User: This nanobody is designed against Immunity protein 53 from Bacteroidota. How does it sit on the target?

Target sequence: MNQGTEERLKEYSWHDCPVYSFKFDDNFSLDIDYILEWKLEKGNSYKYLIAPASLEFIEVTALKINIETSFVNGFEIDRIEYSNGTWGIYLQEGKIEFKAKDFLQKIRKDPIWKTNQFLSEIERN

Starting nanobody: EVQLVESGGGLVRAGGSLRLSCAASLRGLTNVRIILGWFRQDPGKEREFVAAIFYGGDSTSYPDSVKGRFTISKDNARNAVYLQMNNLKPEDTAVYYCAVFVQPRGSDDGQHYWGQGTQVTVSS

The predicted pose of the binder on its target:
């Protein structure tokens, strides 16, 4: 509780994390495949340590969603920006903008190593 | 189209510092994950991973042998990737290669593209 939102944001990197669910209830949340770590594997390919995560935003107002896509299976975060209580989630296919008090990310299952950025449905649940 | 040109190699005494640069032209690449990196190679040995950074973010990866001494950075607007090497040791002597890894989105497969290399020599 003593860490500010901007300081905690430095602990996260959302680039290339797939988004596969949006939830609208008391909070606004996204379910994502979150990349915790990555490294070069023998055989000259990278591997990625990935866990399914719920990214929640607290006390959301002024929510605007602008998304246009030819395909729904390529939905990934490019970046998340924050300034003075205003948030932007930038996707390759659009953007989501809103005001929120804070954010919280919860890992739902133990992470596993993968050779791409996607978890299967079984791995997510 | 990927074109990579390294510069900044040279001779330095142990304990010194050196900064490598790579001009990285990445044209016509869409719907791919891109990872910028540095590798090094001694004569007669396999190429060794040194550092990597996501092109679209600032997440980095290093092996234990250089962690804390070497720093990769990038400037996408200038088509540049850098390797800052501090507290150099004679065992860091090698040809250093700039690298780009291109992985099509959703694929388990990717491909490295390499520069021609720049020599770094660390004397005792």
């Amino acid at each position: 509780m003593n860490q500010g939102t901007e300081e905690r944001l430095k602990e996260y990197s959302w680039h290339d994390c797939p988004v596969y669910s949006f939830k609208f209830d008391d909070n606004f949340s996204l379910d994502i495949d979150y990349i915790l770590e990555w490294k070069l594997e023998k055989g000259n390919s990278y591997k990625y340590l990935i866990a399914p995560a719920s990214l929640e935003f607290i006390e959301v107002t002024a929510l605007k969603i602008n998304i246009e896509t030819s395909f729904v299976n390529g939905f990934e975060i490019d970046r998340i920006e924050y300034s003075n209580g205003t948030w932007g989630i930038y996707l390759q296919e659009g953007k989501i903008e809103f005001k929120a008090k804070d954010f919280l990310q919860k890992i739902r299952k133990d992470p596993i190593w993968k050779t791409n950025q996607f978890l299967s449905e079984i791995e997510r649940n | 189209e990927v074109q990579l040109v390294e510069s900044g190699g040279g001779l330095v005494r142990a304990g010194g510092s050196l900064r490598l640069s790579c001009a990285a032209s990445l044209r016509g690449l869409t719907n791919v994950r891109i990872i910028l990196g540095w590798f090094r190679q001694d004569p007669g040995k396999e190429r060794e991973f040194v550092a990597a950074i996501f092109y679209g973010g600032d997440s980095t990866s290093y092996p234990d042998s250089v962690k804390g001494r070497f720093t990769i950075s990038k400037d996408n607007a200038r088509n540049a990737v850098y390797l800052q090497m501090n507290n150099l040791k004679p065992e860091d002597t090698a040809v250093y290669y700039c690298a780009v890894f291109v992985q099509p989105r959703g694929s388990d497969d990717g491909q490295h593209y390499w520069g021609q290399g720049t020599q770094v020599t660390v004397s005792s």

Model: All structures and outcomes here are predictions from a structural model, plausible but not confirmed by experiment. Numbering runs sequentially along each chain, without an antibody scheme.

In CDR1, binder Arg33 forms a salt bridge with target Asp16 and lies against Tyr48 and Gln117. Binder Ile35 joins Ala52, Phe54, Ser59 and Ser61 of CDR2 around target Trp38, while framework Phe39 and Phe49 cover target Leu40.

In CDR3, Phe101 rests on target Ser45 and Tyr46, and Arg105 pairs with target Glu76. Binder Gln103, Asp108 and His112 supply hydrogen bonds to target Tyr48, Thr115, Asn116 and Asn44.

User: With that design as the template, what do the binder replacements Gly56Phe and Gly106Lys do?

Model: They give a predicted loss. Phe56 lies against target His15 and hydrogen-bonds to it through its backbone, and Lys106 reaches target Phe118. Both glycines only grazed the target, so the contacts do not explain the decline.

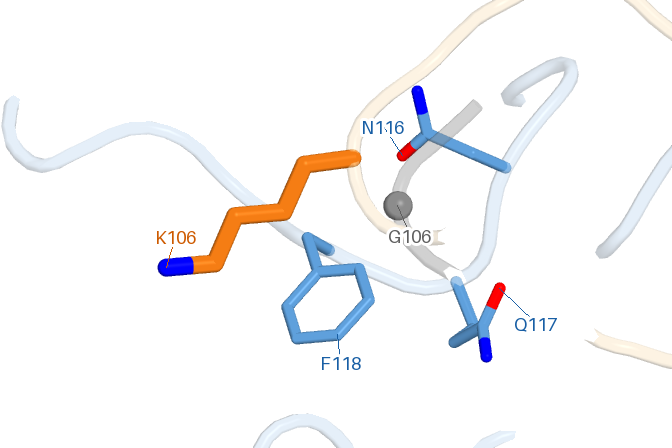
Gly106Lys near target Asn116, Gln117 and Phe118, with the old side chain gray, the new one orange and target residues blue. Only one of the repeated predictions is pictured each time, with dashes for its possible hydrogen bonds; the text follows the consensus of the predictions, so the two can differ.

User: What about Ile35Leu with Ser61Arg?

Model: The modelled interface deteriorates sharply. Leu35 still touches target Trp38 and Tyr46, and Arg61 adds a hydrogen bond to the Trp38 backbone. However, binder Gln103 loses its bond to target Tyr48, and contacts with target Ser45 and Thr115 are lost. The altered shapes may shift how CDR3 sits.

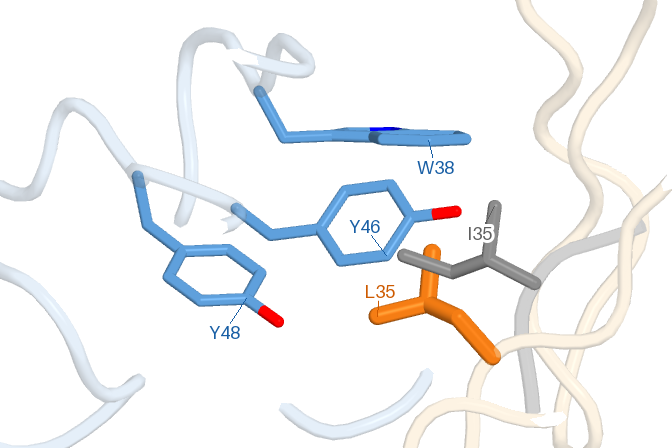
Ile35Leu beside target Trp38, Tyr46 and Tyr48.

User: And Ser61Asp with Ser107Ile?

Model: This candidate is predicted to be damaging. Asp61 stays against target Trp38, and Ile107, like the serine, only brushes target Thr115 and Asn116. A carboxylate may be costly to shield from water beside an aromatic ring.

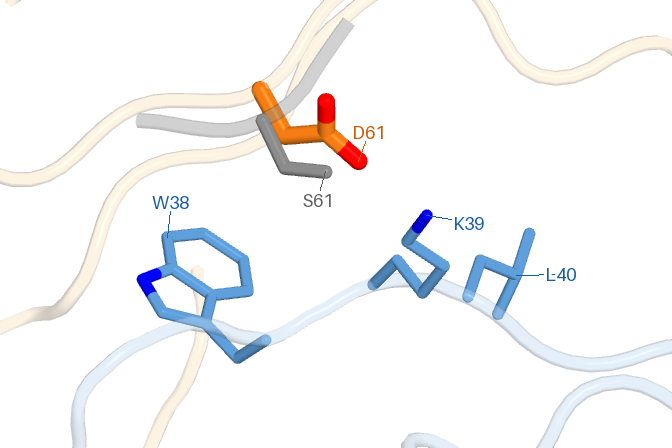
Ser61Asp with target Trp38, Lys39 and Leu40.

User: How do Arg33Gln and Arg105Asp fare?

Model: They bring a large predicted loss, and the model cannot place the binder reliably. The arginines paired with target Asp16 and Glu76. Glutamine is uncharged and aspartate would repel an acidic partner, so lost charge pairing is a likely cause.

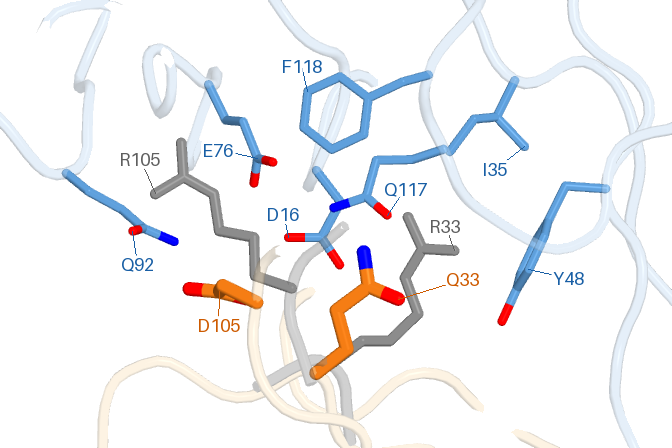
Arg33Gln and Arg105Asp, laid onto the earlier pose, near target Asp16, Tyr48 and Glu76.

User: What happens with Asp58Glu and Ser59Leu?

Model: The modelled interaction gets much weaker. Glu58 gains a backbone hydrogen bond to target Ser13, and Leu59 touches target Ser13, Ile35 and Trp38. But leucine cannot make the serine's hydrogen bond to Trp38, and the extra bulk apparently does not compensate.

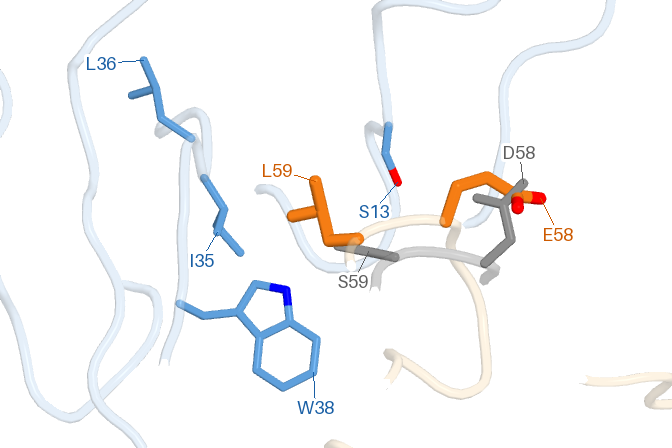
Asp58Glu and Ser59Leu near target Ser13, Ile35 and Trp38.

User: What of Phe101Leu with Arg105Tyr?

Model: The pair is predicted to be very damaging, leaving no trustworthy binding pose. Leucine replaces the ring that rested on target Ser45 and Tyr46, and tyrosine cannot form a salt bridge with target Glu76. Either change could be responsible.

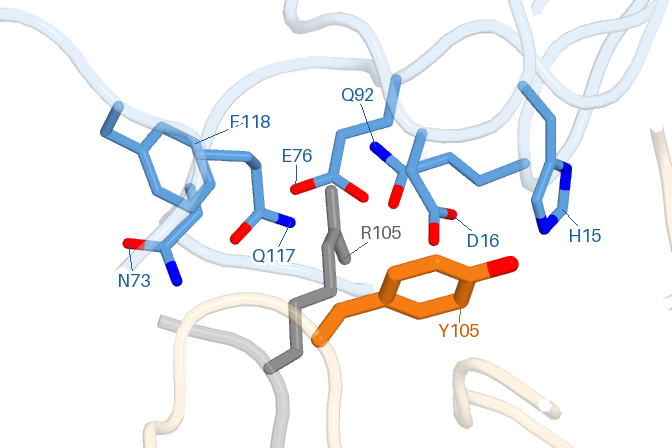
Arg105Tyr with target Asn73, Glu76, Gln92 and Phe118.

User: How about Phe54Val with Gly56Arg?

Model: The modelled interface improves, and this candidate becomes the template. Val54 keeps contact with target Trp38 while exchanging Tyr48 for His15. Arg56 forms a salt bridge with target Asp78, which glycine could not do, and binder Arg105 gains one with target Glu93. Better charge pairing probably helps, though the replacements' shares cannot be separated.

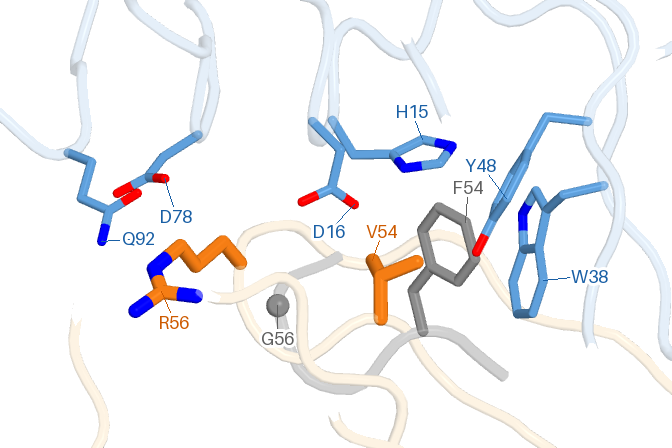
Phe54Val and Gly56Arg near target His15, Trp38, Tyr48 and Asp78.

User: On that template, what do Asn31Met and Ala52Asn do?

Model: The result is a predicted loss. Asn31 lay against target Phe71, whereas Met31 only skims target Asn73. Asn52 hydrogen-bonds to target Tyr46 but gives up alanine's close fit against Tyr46 and Trp38. Binder Ser59 shifts its hydrogen bond from target Trp38 to His15, and binder Ser61 leaves Trp38, suggesting a looser hold on that ring.

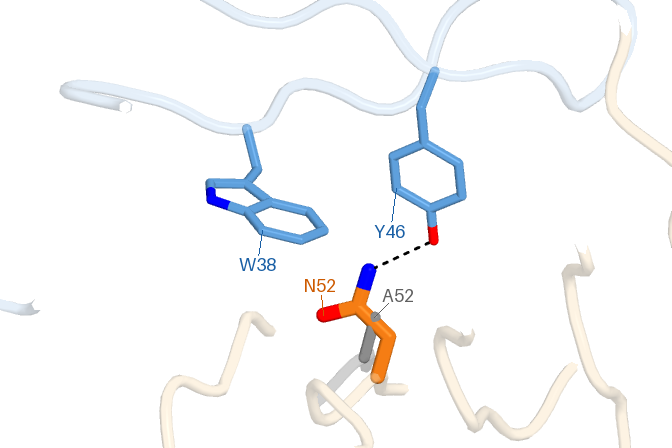
Ala52Asn beside target Trp38 and Tyr46.

User: And Ser61Pro with Ser107Thr?

Model: The modelled interaction weakens greatly. Thr107 stays marginal, but Pro61 loses target Trp38. Binder Ser59 also comes away from Trp38, and binder Ala52 from target Tyr46. Proline restricts the backbone and lacks an amide hydrogen, so it may distort this stretch.

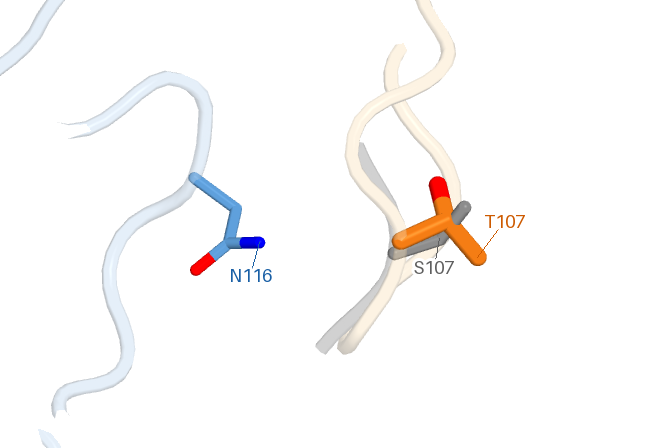
Ser107Thr near target Asn116.

User: What comes of Arg33Ala with Gly57His?

Model: A large loss is predicted. Ala33 merely grazes target Gln117, giving up the salt bridge to Asp16 and the hydrogen bond arginine makes to Tyr48 in this template. His57 bonds to target Ser13 and touches His15, which seems too little to make up for that.

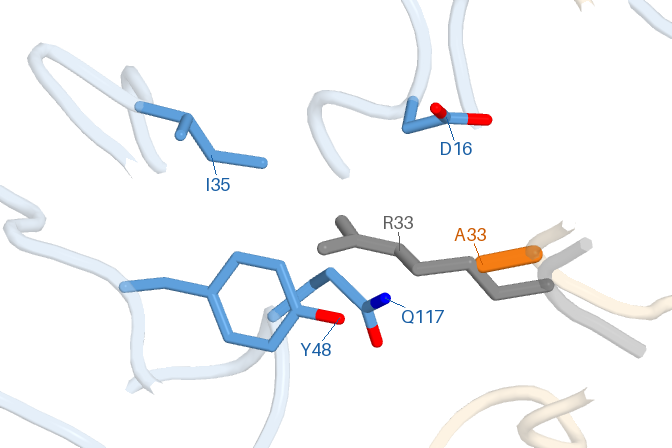
Arg33Ala with target Asp16, Tyr48 and Gln117.

User: How does Arg33Ser with Gly106Val compare with the template?

Model: The modelled interface deteriorates markedly. Ser33 hydrogen-bonds to target Asp16 and Gln117, but has no charge and no longer reaches Tyr48. Val106 hardly meets target Phe118, and other binder contacts with target Ser45, Tyr46 and Phe118 disappear. Polarity alone appears a poor substitute for arginine.

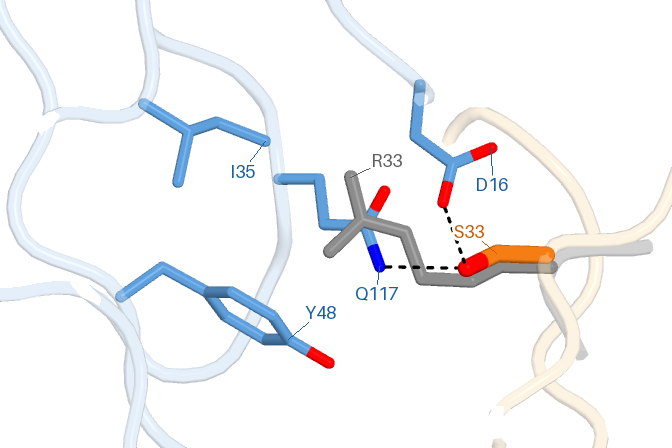
Arg33Ser with target Asp16, Tyr48 and Gln117.

User: What about Asn31Gly and Arg56Gly?

Model: Together they are predicted to be damaging. Gly31 loses target Phe71, and Gly56 trades the salt bridge with target Asp78 for a backbone hydrogen bond to His15. This fits a useful role for Arg56, although position 31 may also contribute.

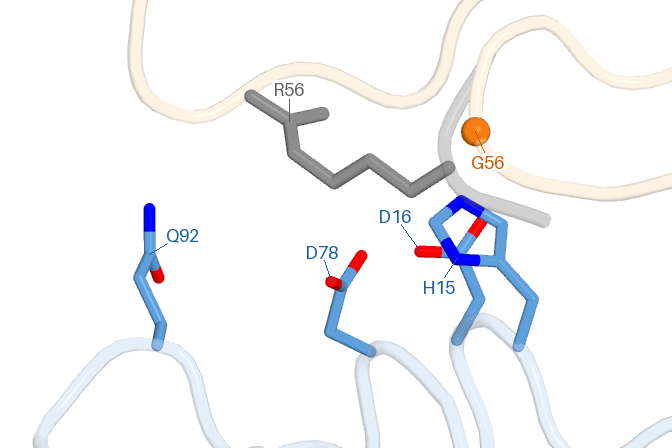
Arg56Gly near target His15, Asp16, Asp78 and Gln92.

User: And Ser61Thr with His112Lys?

Model: The modelled interaction gets weaker. Thr61 still touches target Trp38, and Lys112 keeps histidine's contact with target Asn44, including the hydrogen bond to its backbone. The contacts offer no clear reason.

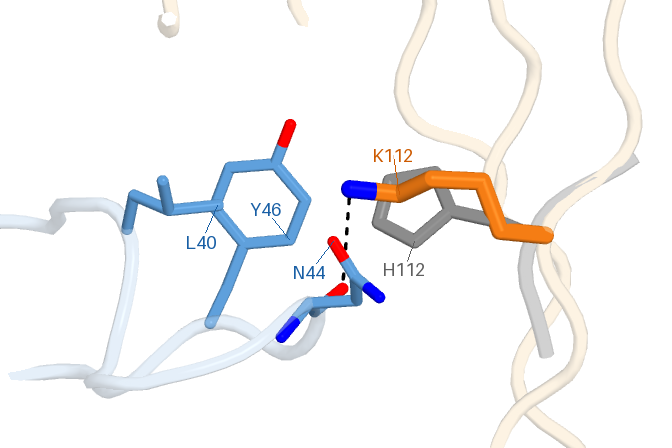
His112Lys near target Leu40, Asn44 and Tyr46.

User: What do Asn31Tyr and Ser61Ile do?

Model: They give a predicted gain, so both enter the template. Position 31 moves from target Phe71 to Val72 and Glu93, and its backbone hydrogen-bonds to Gln92. Ile61 spans target Trp38 and Lys39, where serine reached only Trp38. Broader surface coverage at either position may outweigh the contacts lost between binder Ala52 and target Tyr46, and binder Phe101 and target Ser45.

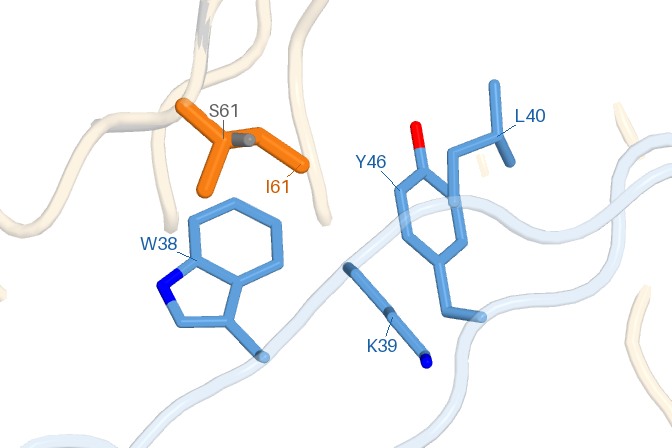
Ser61Ile beside target Trp38, Lys39 and Leu40.

User: From there, how do Ser59Met and Ser107Leu fare?

Model: This candidate is predicted to be damaging. Met59 touches target Ser13 and Trp38, but loses serine's contact with His15 and its hydrogen bond to Trp38. Leu107 only brushes target Asn116, so position 59 is the likelier cause.

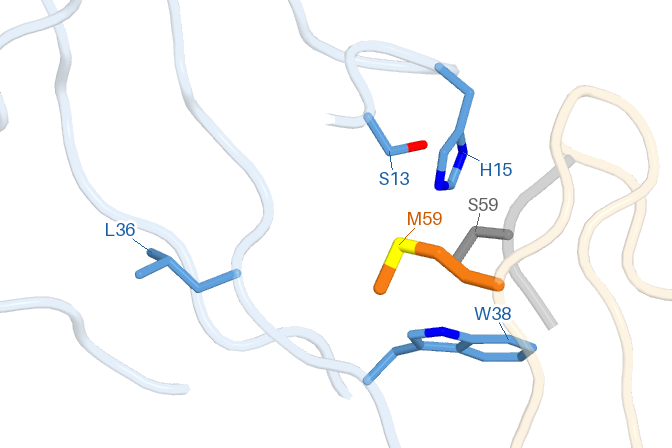
Ser59Met with target Ser13, His15 and Trp38.

User: What about Ser59Asn with Ser107Asn?

Model: The modelled interface deteriorates. Asn59 keeps target His15 and the hydrogen bond to Trp38, and adds a bond to Ser13, while Asn107 remains peripheral. A missing bond therefore cannot explain every loss involving position 59. Serine's small size may matter, though each of those candidates carries another replacement.

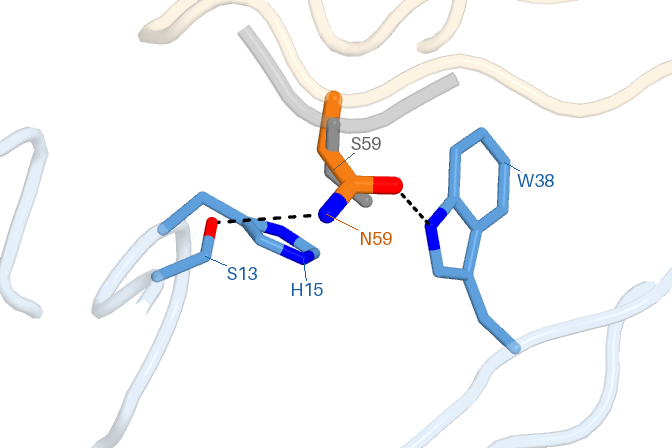
Ser59Asn with target Ser13, His15 and Trp38.

User: And Arg33Pro with Thr60Tyr?

Model: A loss is predicted. Pro33 gives up target Asp16, Tyr48 and Gln117, while Tyr60, like threonine, scarcely reaches target Trp38. Binder Tyr31, Arg56 and Gln103 also lose their polar links to target Gln92, Asp78 and Tyr48, respectively, suggesting that the disturbance spreads across the loops.

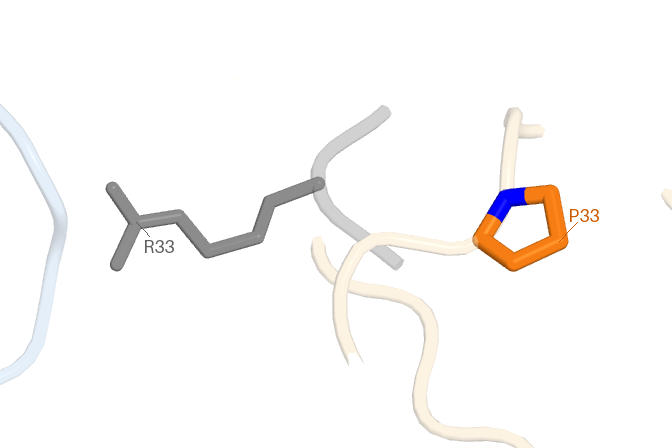
Arg33Pro, with the old binder laid onto the new pose and no target residue close enough to be drawn.

User: What happens with Val54Arg and Gly106Asp?

Model: The modelled interaction weakens, so the template stands. Arg54 retains target His15 and Trp38, bonds to Gln117 and forms a salt bridge with Asp16. Binder Arg33 loses Asp16 and pairs with target Glu76 instead, so the new arginine seems to compete for an existing partner. Asp106 makes no lasting contact, and binder Tyr31 loses its bond to target Gln92.

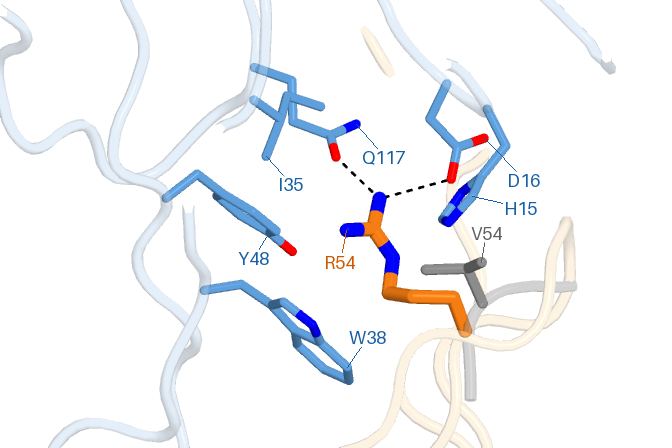
Val54Arg near target His15, Asp16, Trp38 and Gln117.

User: Which design is best overall, and what does this target want from a binder?

Model: The best carries Asn31Tyr, Phe54Val, Gly56Arg and Ser61Ile. It shows a large predicted gain over the start, with a confidently modelled interface.

Final nanobody: EVQLVESGGGLVRAGGSLRLSCAASLRGLTYVRIILGWFRQDPGKEREFVAAIVYRGDSTIYPDSVKGRFTISKDNARNAVYLQMNNLKPEDTAVYYCAVFVQPRGSDDGQHYWGQGTQVTVSS

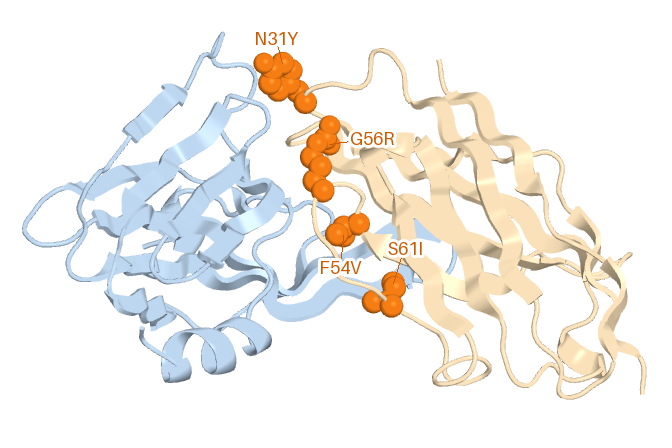
The final complex, with the target pale blue, the binder pale orange and side chains that differ from the start as orange spheres.

The predictions favor arginines that each have their own acidic partners: binder Arg33 with target Asp16, Arg56 with Asp78, and Arg105 with Glu76 and Glu93.

Around target Trp38, they favor compact nonpolar side chains at binder Ile35, Ala52, Val54 and Ile61, with a small hydrogen-bonding Ser59. Binder aromatics cover the neighboring surfaces: Tyr31 at target Val72 and Glu93, Phe101 at Tyr46, and Phe39 and Phe49 at Leu40. Binder Gln103 and Asp108 keep hydrogen bonds to target Tyr48, Thr115 and Asn116.

The predictions argue against removing those arginines, crowding target Asp16 with another, enlarging binder Ser59, or placing charge or proline at binder position 61. Larger side chains at binder positions 106 and 107 show no benefit. Because replacements come in pairs, these preferences are inferences, and added contacts alone often bring no predicted gain.